# Antibody Fv designs against the Derxia antibiotic biosynthesis monooxygenase

Target sequence: MQMLATATTVFPPGSLARAPYRPLPSATFPFPTPEPTPVSATFIFIGHGIETSAHAFEDEIAVAARGLPGYLGEQSWGNPATGLAARVIYWESAEALDALMRHPAQYAAEAAQGRELDGYRVVVAEVADLGDVGPLSRGGALL

Starting Fv, with heavy chain (HC) and light chain (LC) each numbered sequentially: VH: EVKLEESGGGLVQPGGSMKLSCAASGFRFRYHVMDWVRQSPEKGLEWVAEINSEMQNYAIHYAESVKGRFTVSRDDSKSSVYLQMNSLRAEDTGIYYCSGNNFAYWGQGTLVTVSA VL: QVVLTQSPGIMSASPGEKVTITCSASSSVSLMYWFQQKPGTSPKLWIYSTDILASGVPARFRGSGSGTSYSLTISRMEAEDAATYYCQQLTSYPFTFGGGTKLEIK

Modelled complex:
Amino acid sequence: MQMLATATTVFPPGSLARAPYRPLPSATFPFPTPEPTPVSATFIFIGHGIETSAHAFEDEIAVAARGLPGYLGEQSWGNPATGLAARVIYWESAEALDALMRHPAQYAAEAAQGRELDGYRVVVAEVADLGDVGPLSRGGALL
Amino acid sequence: EVKLEESGGGLVQPGGSMKLSCAASGFRFRYHVMDWVRQSPEKGLEWVAEINSEMQNYAIHYAESVKGRFTVSRDDSKSSVYLQMNSLRAEDTGIYYCSGNNFAYWGQGTLVTVSA
Amino acid sequence: QVVLTQSPGIMSASPGEKVTITCSASSSVSLMYWFQQKPGTSPKLWIYSTDILASGVPARFRGSGSGTSYSLTISRMEAEDAATYYCQQLTSYPFTFGGGTKLEIK
Repeated sequence: MQMLATATTVFPPGSLARAPYRPLPSATFPFPTPEPTPVSATFIFIGHGIETSAHAFEDEIAVAARGLPGYLGEQSWGNPATGLAARVIYWESAEALDALMRHPAQYAAEAAQGRELDGYRVVVAEVADLGDVGPLSRGGALL
Repeated sequence: EVKLEESGGGLVQPGGSMKLSCAASGFRFRYHVMDWVRQSPEKGLEWVAEINSEMQNYAIHYAESVKGRFTVSRDDSKSSVYLQMNSLRAEDTGIYYCSGNNFAYWGQGTLVTVSA
Repeated sequence: QVVLTQSPGIMSASPGEKVTITCSASSSVSLMYWFQQKPGTSPKLWIYSTDILASGVPARFRGSGSGTSYSLTISRMEAEDAATYYCQQLTSYPFTFGGGTKLEIK
């Protein structure tokens, strides 16, 4: 079964190299192995009907994600008036995210589109600076 | 290279206290949930406690057997996690491991012996 | 809490033999995790999310199962596979481990 990431924007590694760079001075010091680029995956749900909300599918995906190596955290938001639910989940790498994209909870949300869900989308993006690229500022005022 | 190094174990009398430390390096510590797991011949592997990252509001969970006696904490500026153990019992004896990245990373463990 | 029961507790296998270790949960869990531990070392994550091999784990290992019944299979036993294997669930607190299966080489 293949991933249904319909708007995936995973840039090739070379297209995002913008840091100032000074060539390594000698062959006795090999280049450091680059760290994997962090990614975010934004899961967007629009619920259908009153009985089943998008929250059930969102919750199952969130539970699955929190149990996987490479999970870095999450933020969520929504609009109750439209039935929108969204959750961004941060990952150490695209490879780590792949385990979630193959998870039964993710496939269940895909299968629910056109039935329990009016919309389901996953947007994947590289994170240029994990400290500066967050979905929402928490500021320590969370309640 | 990922490293987790536990310290602070040793011999302690029943009813005593002990604080374990775990120093982390080689990964994005401040974003990871961290766990304590212990191992003994009698009980095998036993999850003890977890402390979540700042993004998850530092949420904490404990095994029932240690709740009220143990306190987990973390210091992100030092990439360290701690386990304060009070009112120690013989059944708390074991090797204590620090673990991260949803149990993908493990330290070498520190031995805690609770004996009269 | 979810009790994980591993079977067998101890087993021996000859090189090249197929090995199956089982883990039974007292209530349904969504995924199973497996650890390998050799004497004098800490546990190593071996299989996560039921069927995904951790980095560096040989392809002869396989995880499978659902609900309350999970297994770790070695298609052909090698001497270095002798170790104790533990299952773990992360579905609900407390995160319980199985009692372990000690696998010995004949």

All structures and effects described here were computed, and none was measured.

## 1. HC Y31G + LC Y48T

With HC Y31G + LC Y48T introduced, predicted affinity fell sharply. In the starting design, HC Tyr31 in CDR-H1 had rested against target Leu72 and Leu130, and framework residue LC Tyr48 against target Pro69. The variant had no reliable pose. Stripping aromatic rings from these nonpolar patches was the likely cause, though neither mutation was tested alone.

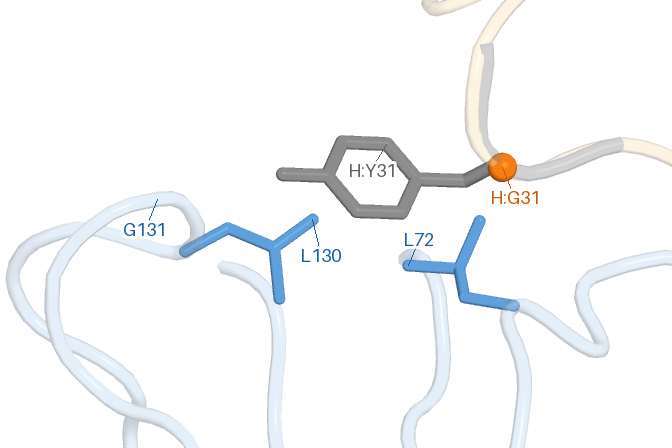
HC Y31G laid onto the earlier pose near target Leu72, Leu130 and Gly131, with the old side chain gray, the new one orange and target residues blue. Dashes in these pictures mark polar contacts in a single prediction; the text goes by what most predictions agree on, which may be fewer bonds.

## 2. HC A104G + LC L31F

HC A104G + LC L31F made for a much worse binder in the predictions. HC Ala104 in CDR-H3 had touched target Pro69, and LC Leu31 in CDR-L1 had touched target His103. No convincing pose emerged. Glycine may have loosened its loop, or phenylalanine may have fitted poorly.

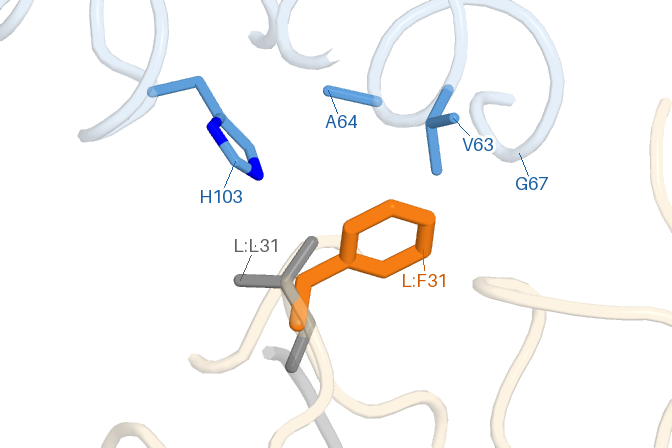
LC L31F with target Val63, Ala64, Gly67 and His103.

## 3. HC R28N

Predicted binding strength for HC R28N was far lower than for the running best, still the starting design. Arg28 in CDR-H1 had formed salt bridges with target Glu35 and Glu92, hydrogen-bonded to the Pro36 backbone and lain against Pro38. With asparagine, no dependable pose was found, suggesting that this acidic patch needed a long, positive side chain.

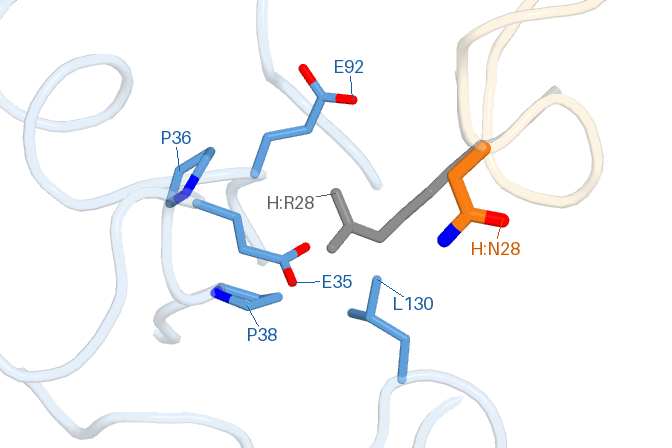
HC R28N with target Glu35, Pro36, Pro38, Glu92 and Leu130.

## 4. HC E54M + LC L90T

With HC E54M + LC L90T, modelled affinity rose sharply, and this design became the running best. In CDR-H2, Glu54 had only grazed target Arg138, whereas Met54 settled against target Asp132. In CDR-L3, Thr90 kept little of the leucine's contact with target Gly67. Elsewhere, HC Asn57 reached target Pro135, and the LC Ser30 backbone hydrogen-bonded to target His103. Removing a negative charge near Asp132 may have helped, but the mutations cannot be credited separately.

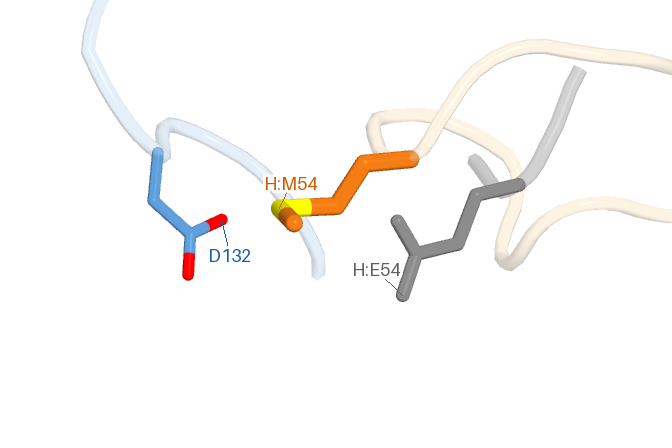
HC E54M with target Asp132.

## 5. HC Q56T

HC Q56T made for a worse predicted binder. Gln56 in CDR-H2 had touched target Gly73 and hydrogen-bonded to the Glu74 backbone. Threonine contacted target Gly73, Glu74, Gln75 and Tyr90, but the pose shifted, and HC Met54 left target Asp132. The short, branched side chain perhaps reached this strand only at a cost to the fit elsewhere.

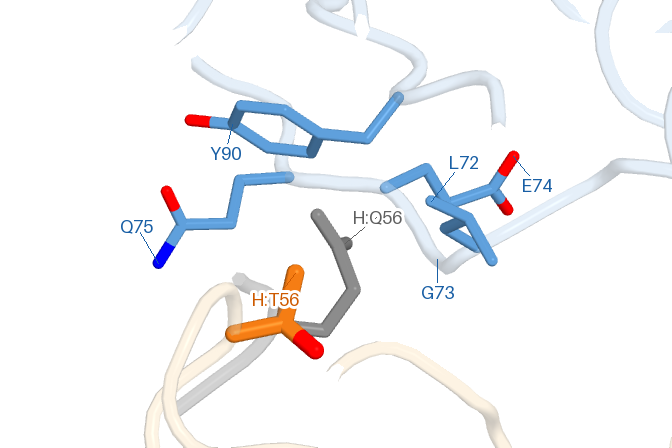
HC Q56T, with the old binder laid onto the new pose, beside target Leu72, Gly73, Glu74, Gln75 and Tyr90.

## 6. LC L31A + LC T91N

Computed binding strength for LC L31A + LC T91N was lower than for the running best. Leu31 had by now come to rest on target Leu68, and Thr91 in CDR-L3 on target Val63. Alanine made no lasting contact, asparagine only brushed Val63, and LC Ser30 lost its backbone hydrogen bond to target His103. Both mutations plausibly thinned the nonpolar contact around the target's helix.

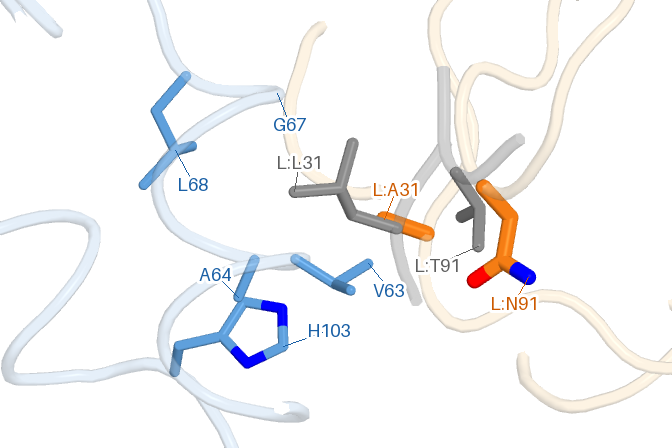
LC L31A + LC T91N with target Val63, Ala64, Gly67, Leu68 and His103.

## 7. HC V33K

With HC V33K introduced, predicted affinity rose, giving a new running best. Val33 in CDR-H1 had made no consistent target contact, and lysine merely skimmed target Arg66, a like charge. HC His32 regained contact with target Glu92, and HC Asn102 added contact with target Pro69. The lysine's own contact did not explain the gain, which may have been indirect.

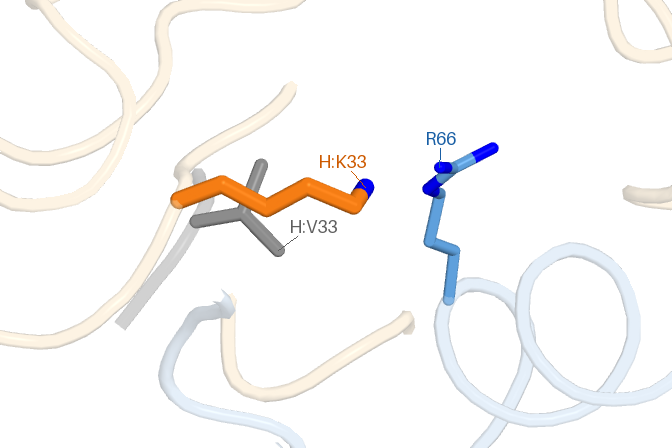
HC V33K with target Arg66.

## 8. HC Q56M + LC Y33M

HC Q56M + LC Y33M made for a better binder in the model, and both mutations were carried forward. HC Met56 gave up the glutamine's hydrogen bond and lay along target Gly73 and Glu74. In CDR-L1, Met33 kept the tyrosine's contact with target Pro69 but lost its contact and backbone hydrogen bond with Gly67. Flexible nonpolar side chains may have fitted well enough to offset the lost bonds, though each one's share was unclear.

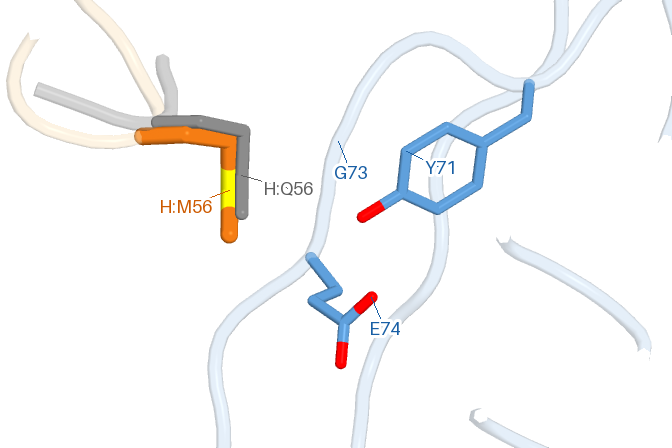
HC Q56M with target Tyr71, Gly73 and Glu74.

## 9. HC R28K + HC Y31R

Predicted binding strength for HC R28K + HC Y31R was about level with the running best, which stayed in place. Lys28 traded the arginine's contacts with target Pro36, Pro38 and Glu92 for a salt bridge to Glu35. Arg31 kept the tyrosine's contact with target Leu130 and lost its hydrogen bond to the Gly131 backbone. It also reached target Leu72 and took over the Asp132 salt bridge from HC Arg30. Gains and losses apparently balanced, with positive charge still facing the acidic residues.

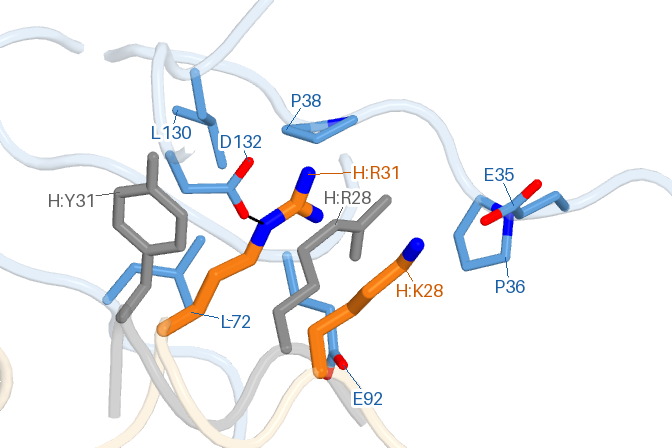
HC R28K + HC Y31R with target Glu35, Pro36, Pro38, Leu72, Glu92, Leu130 and Asp132.

## 10. LC Y48H

With LC Y48H, computed affinity held roughly steady, and the mutation was not kept. Histidine lay against target Pro69 as tyrosine had, suggesting that either flat ring could cover the proline.

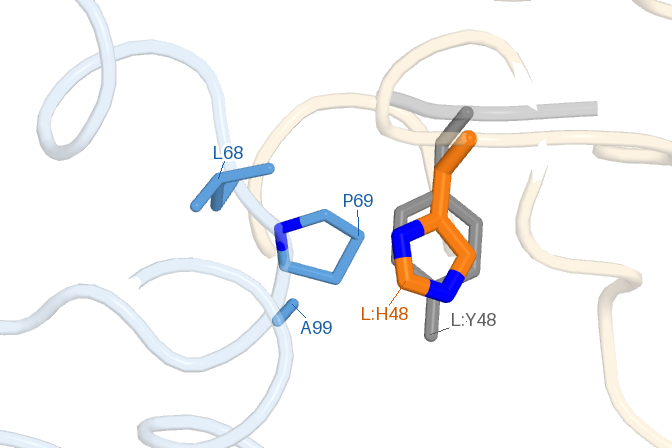
LC Y48H with target Leu68, Pro69 and Ala99.

## 11. HC H32G + LC L31N

HC H32G + LC L31N made for a far worse predicted binder. His32 in CDR-H1 had nestled against target Leu72 and Glu92 and hydrogen-bonded to the latter, while glycine scarcely reached Leu72. LC Asn31 only brushed target Ala64 and Leu68, where leucine had packed. The salt bridges from HC Arg28 to target Glu92 and HC Arg30 to target Asp132 also disappeared, so His32 may have been supporting its neighbors.

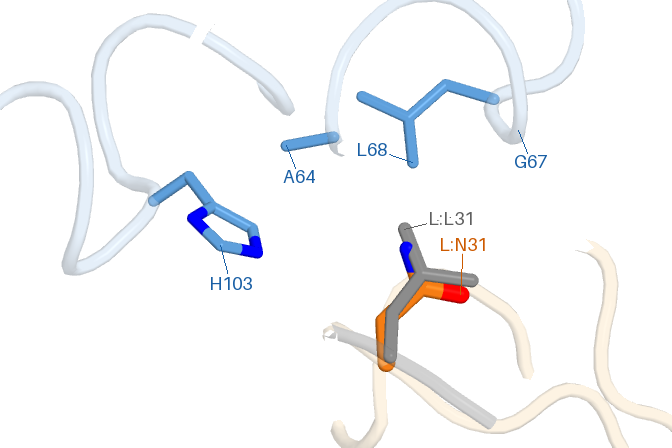
LC L31N with target Ala64, Gly67, Leu68 and His103.

## 12. HC H32D + LC T91G

Modelled binding strength for HC H32D + LC T91G was far below that of the running best. Asp32 held none of the histidine's contacts, and Gly91 kept little of the threonine's contact with target Val63. HC Asn101 and Tyr105 gained hydrogen bonds to target Glu92, but HC Arg28 lost its salt bridge there. Repulsion between the aspartate and Glu92 probably contributed.

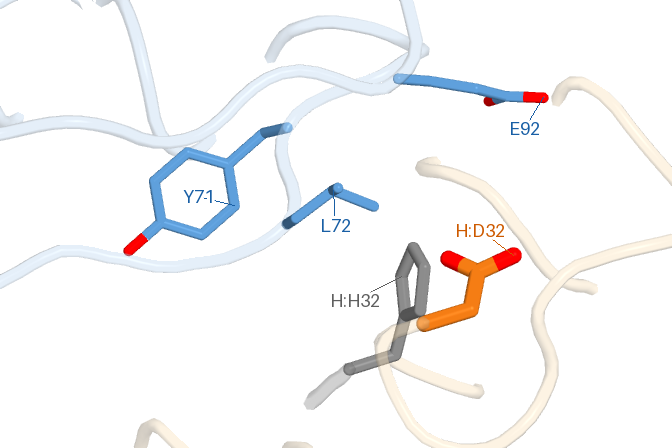
HC H32D with target Tyr71, Leu72 and Glu92.

## 13. HC R28N + LC T91W

With HC R28N + LC T91W introduced, predicted affinity dropped steeply. Asn28 retained none of the arginine's contacts with target Pro36, Pro38 and Glu92. Trp91 still touched target Val63, although LC Leu31 lost target Leu68 and LC Met33 lost target Pro69. Given design 3, the asparagine could account for the fall, leaving tryptophan's effect uncertain.

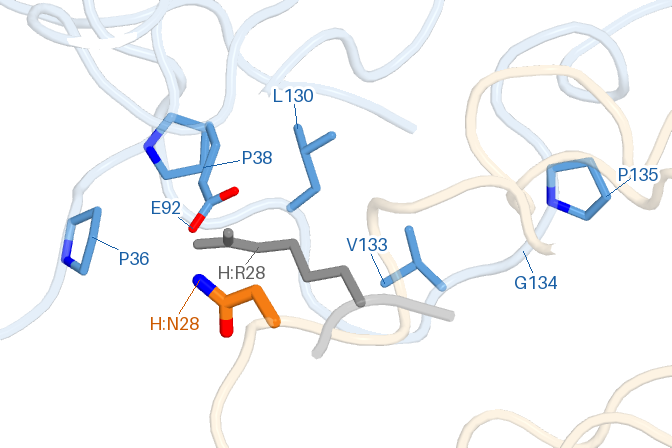
HC R28N with target Pro36, Pro38, Glu92, Leu130, Val133, Gly134 and Pro135.

## 14. HC H32Y + LC T91M

HC H32Y + LC T91M made for a worse binder in the predictions. Tyr32 preserved the histidine's contacts with target Leu72 and Glu92, including the hydrogen bond, while Met91 touched target Ala64 instead of Val63. HC Arg28 again lost its Glu92 salt bridge, and HC Ala104 left target Pro69. The larger ring may have displaced the arginine, though the methionine could also have mattered.

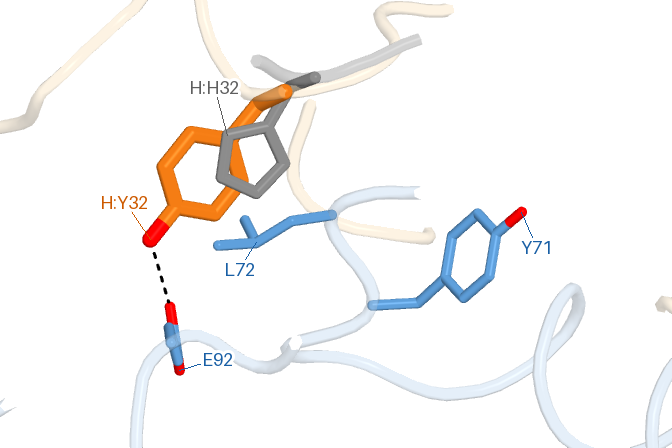
HC H32Y with target Tyr71, Leu72 and Glu92.

## 15. LC L31F + LC M33Y

Predicted binding strength for LC L31F + LC M33Y was far lower than for the running best. Phe31 touched target Ala64 and Gly67 but lost the leucine's contact with Leu68. Tyr33 recovered its hydrogen bond to the target Gly67 backbone but did not keep the methionine's contact with Pro69. LC Ser30 lost its hydrogen bonds to target His103. The rings may have crowded CDR-L1, and L31F had also accompanied the large fall in design 2.

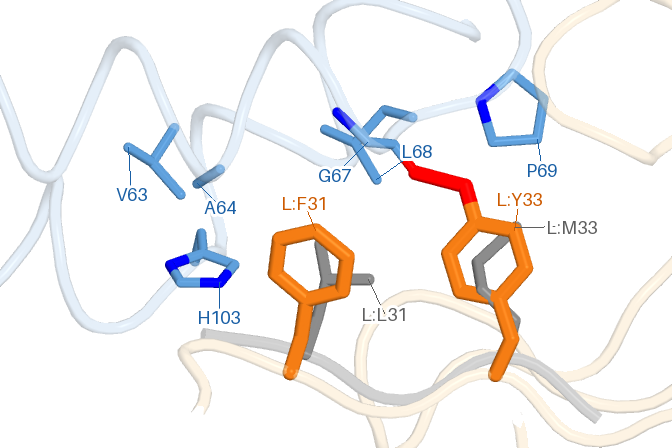
LC L31F + LC M33Y with target Val63, Ala64, Gly67, Leu68, Pro69 and His103.

## The best design

Design 8 was the best overall, with a confidently modelled interface and far stronger predicted binding than the start. It carried HC V33K + E54M + Q56M and LC Y33M + L90T.

Final sequence: VH: EVKLEESGGGLVQPGGSMKLSCAASGFRFRYHKMDWVRQSPEKGLEWVAEINSMMMNYAIHYAESVKGRFTVSRDDSKSSVYLQMNSLRAEDTGIYYCSGNNFAYWGQGTLVTVSA VL: QVVLTQSPGIMSASPGEKVTITCSASSSVSLMMWFQQKPGTSPKLWIYSTDILASGVPARFRGSGSGTSYSLTISRMEAEDAATYYCQQTTSYPFTFGGGTKLEIK

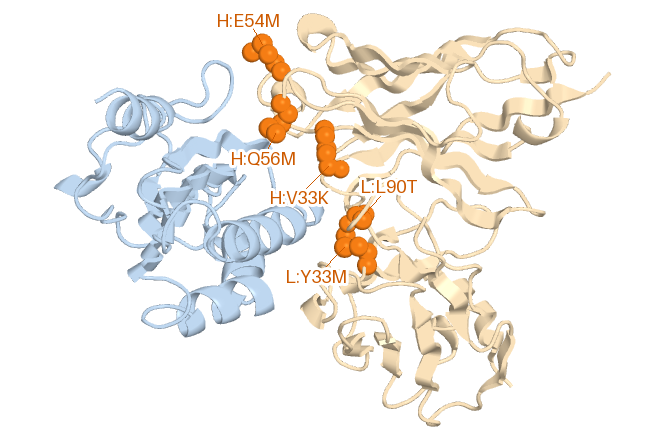
The final complex, with the target pale blue, the binder pale orange and side chains that differ from the start as orange spheres.

## What the predictions favor

Facing the target's acidic Glu35, Glu92 and Asp132, the predictions favor a positive CDR-H1: arginine at HC 28, alongside HC Arg30. Histidine suits HC 32, against target Leu72 and Glu92, and tyrosine suits HC 31, against target Leu130. Lysine at HC 28 and arginine at HC 31 were tolerated as a pair.

The target's stretch from Arg66 to Gly70 offers backbone hydrogen bonds, which HC Asn101 and Asn102 made, although neither was varied. Target Pro69 was covered by HC Ala104, LC Met33 and a ring at LC 48. Leucine is favored at LC 31, by target Ala64 and Leu68, and threonine at LC 91, by target Val63. Methionine at HC 56 suits the target's Gly73 and Glu74. HC Met54 and LC Thr90 are worth keeping together, as is HC Lys33, although the final contacts did not explain their benefit.

The clearest mutation to avoid is HC R28N, followed by HC Q56T. Evidence from paired mutations also argues against glycine at HC 31 or HC 104, an acid near target Glu92, and replacing HC His32, LC Leu31 or LC Thr91.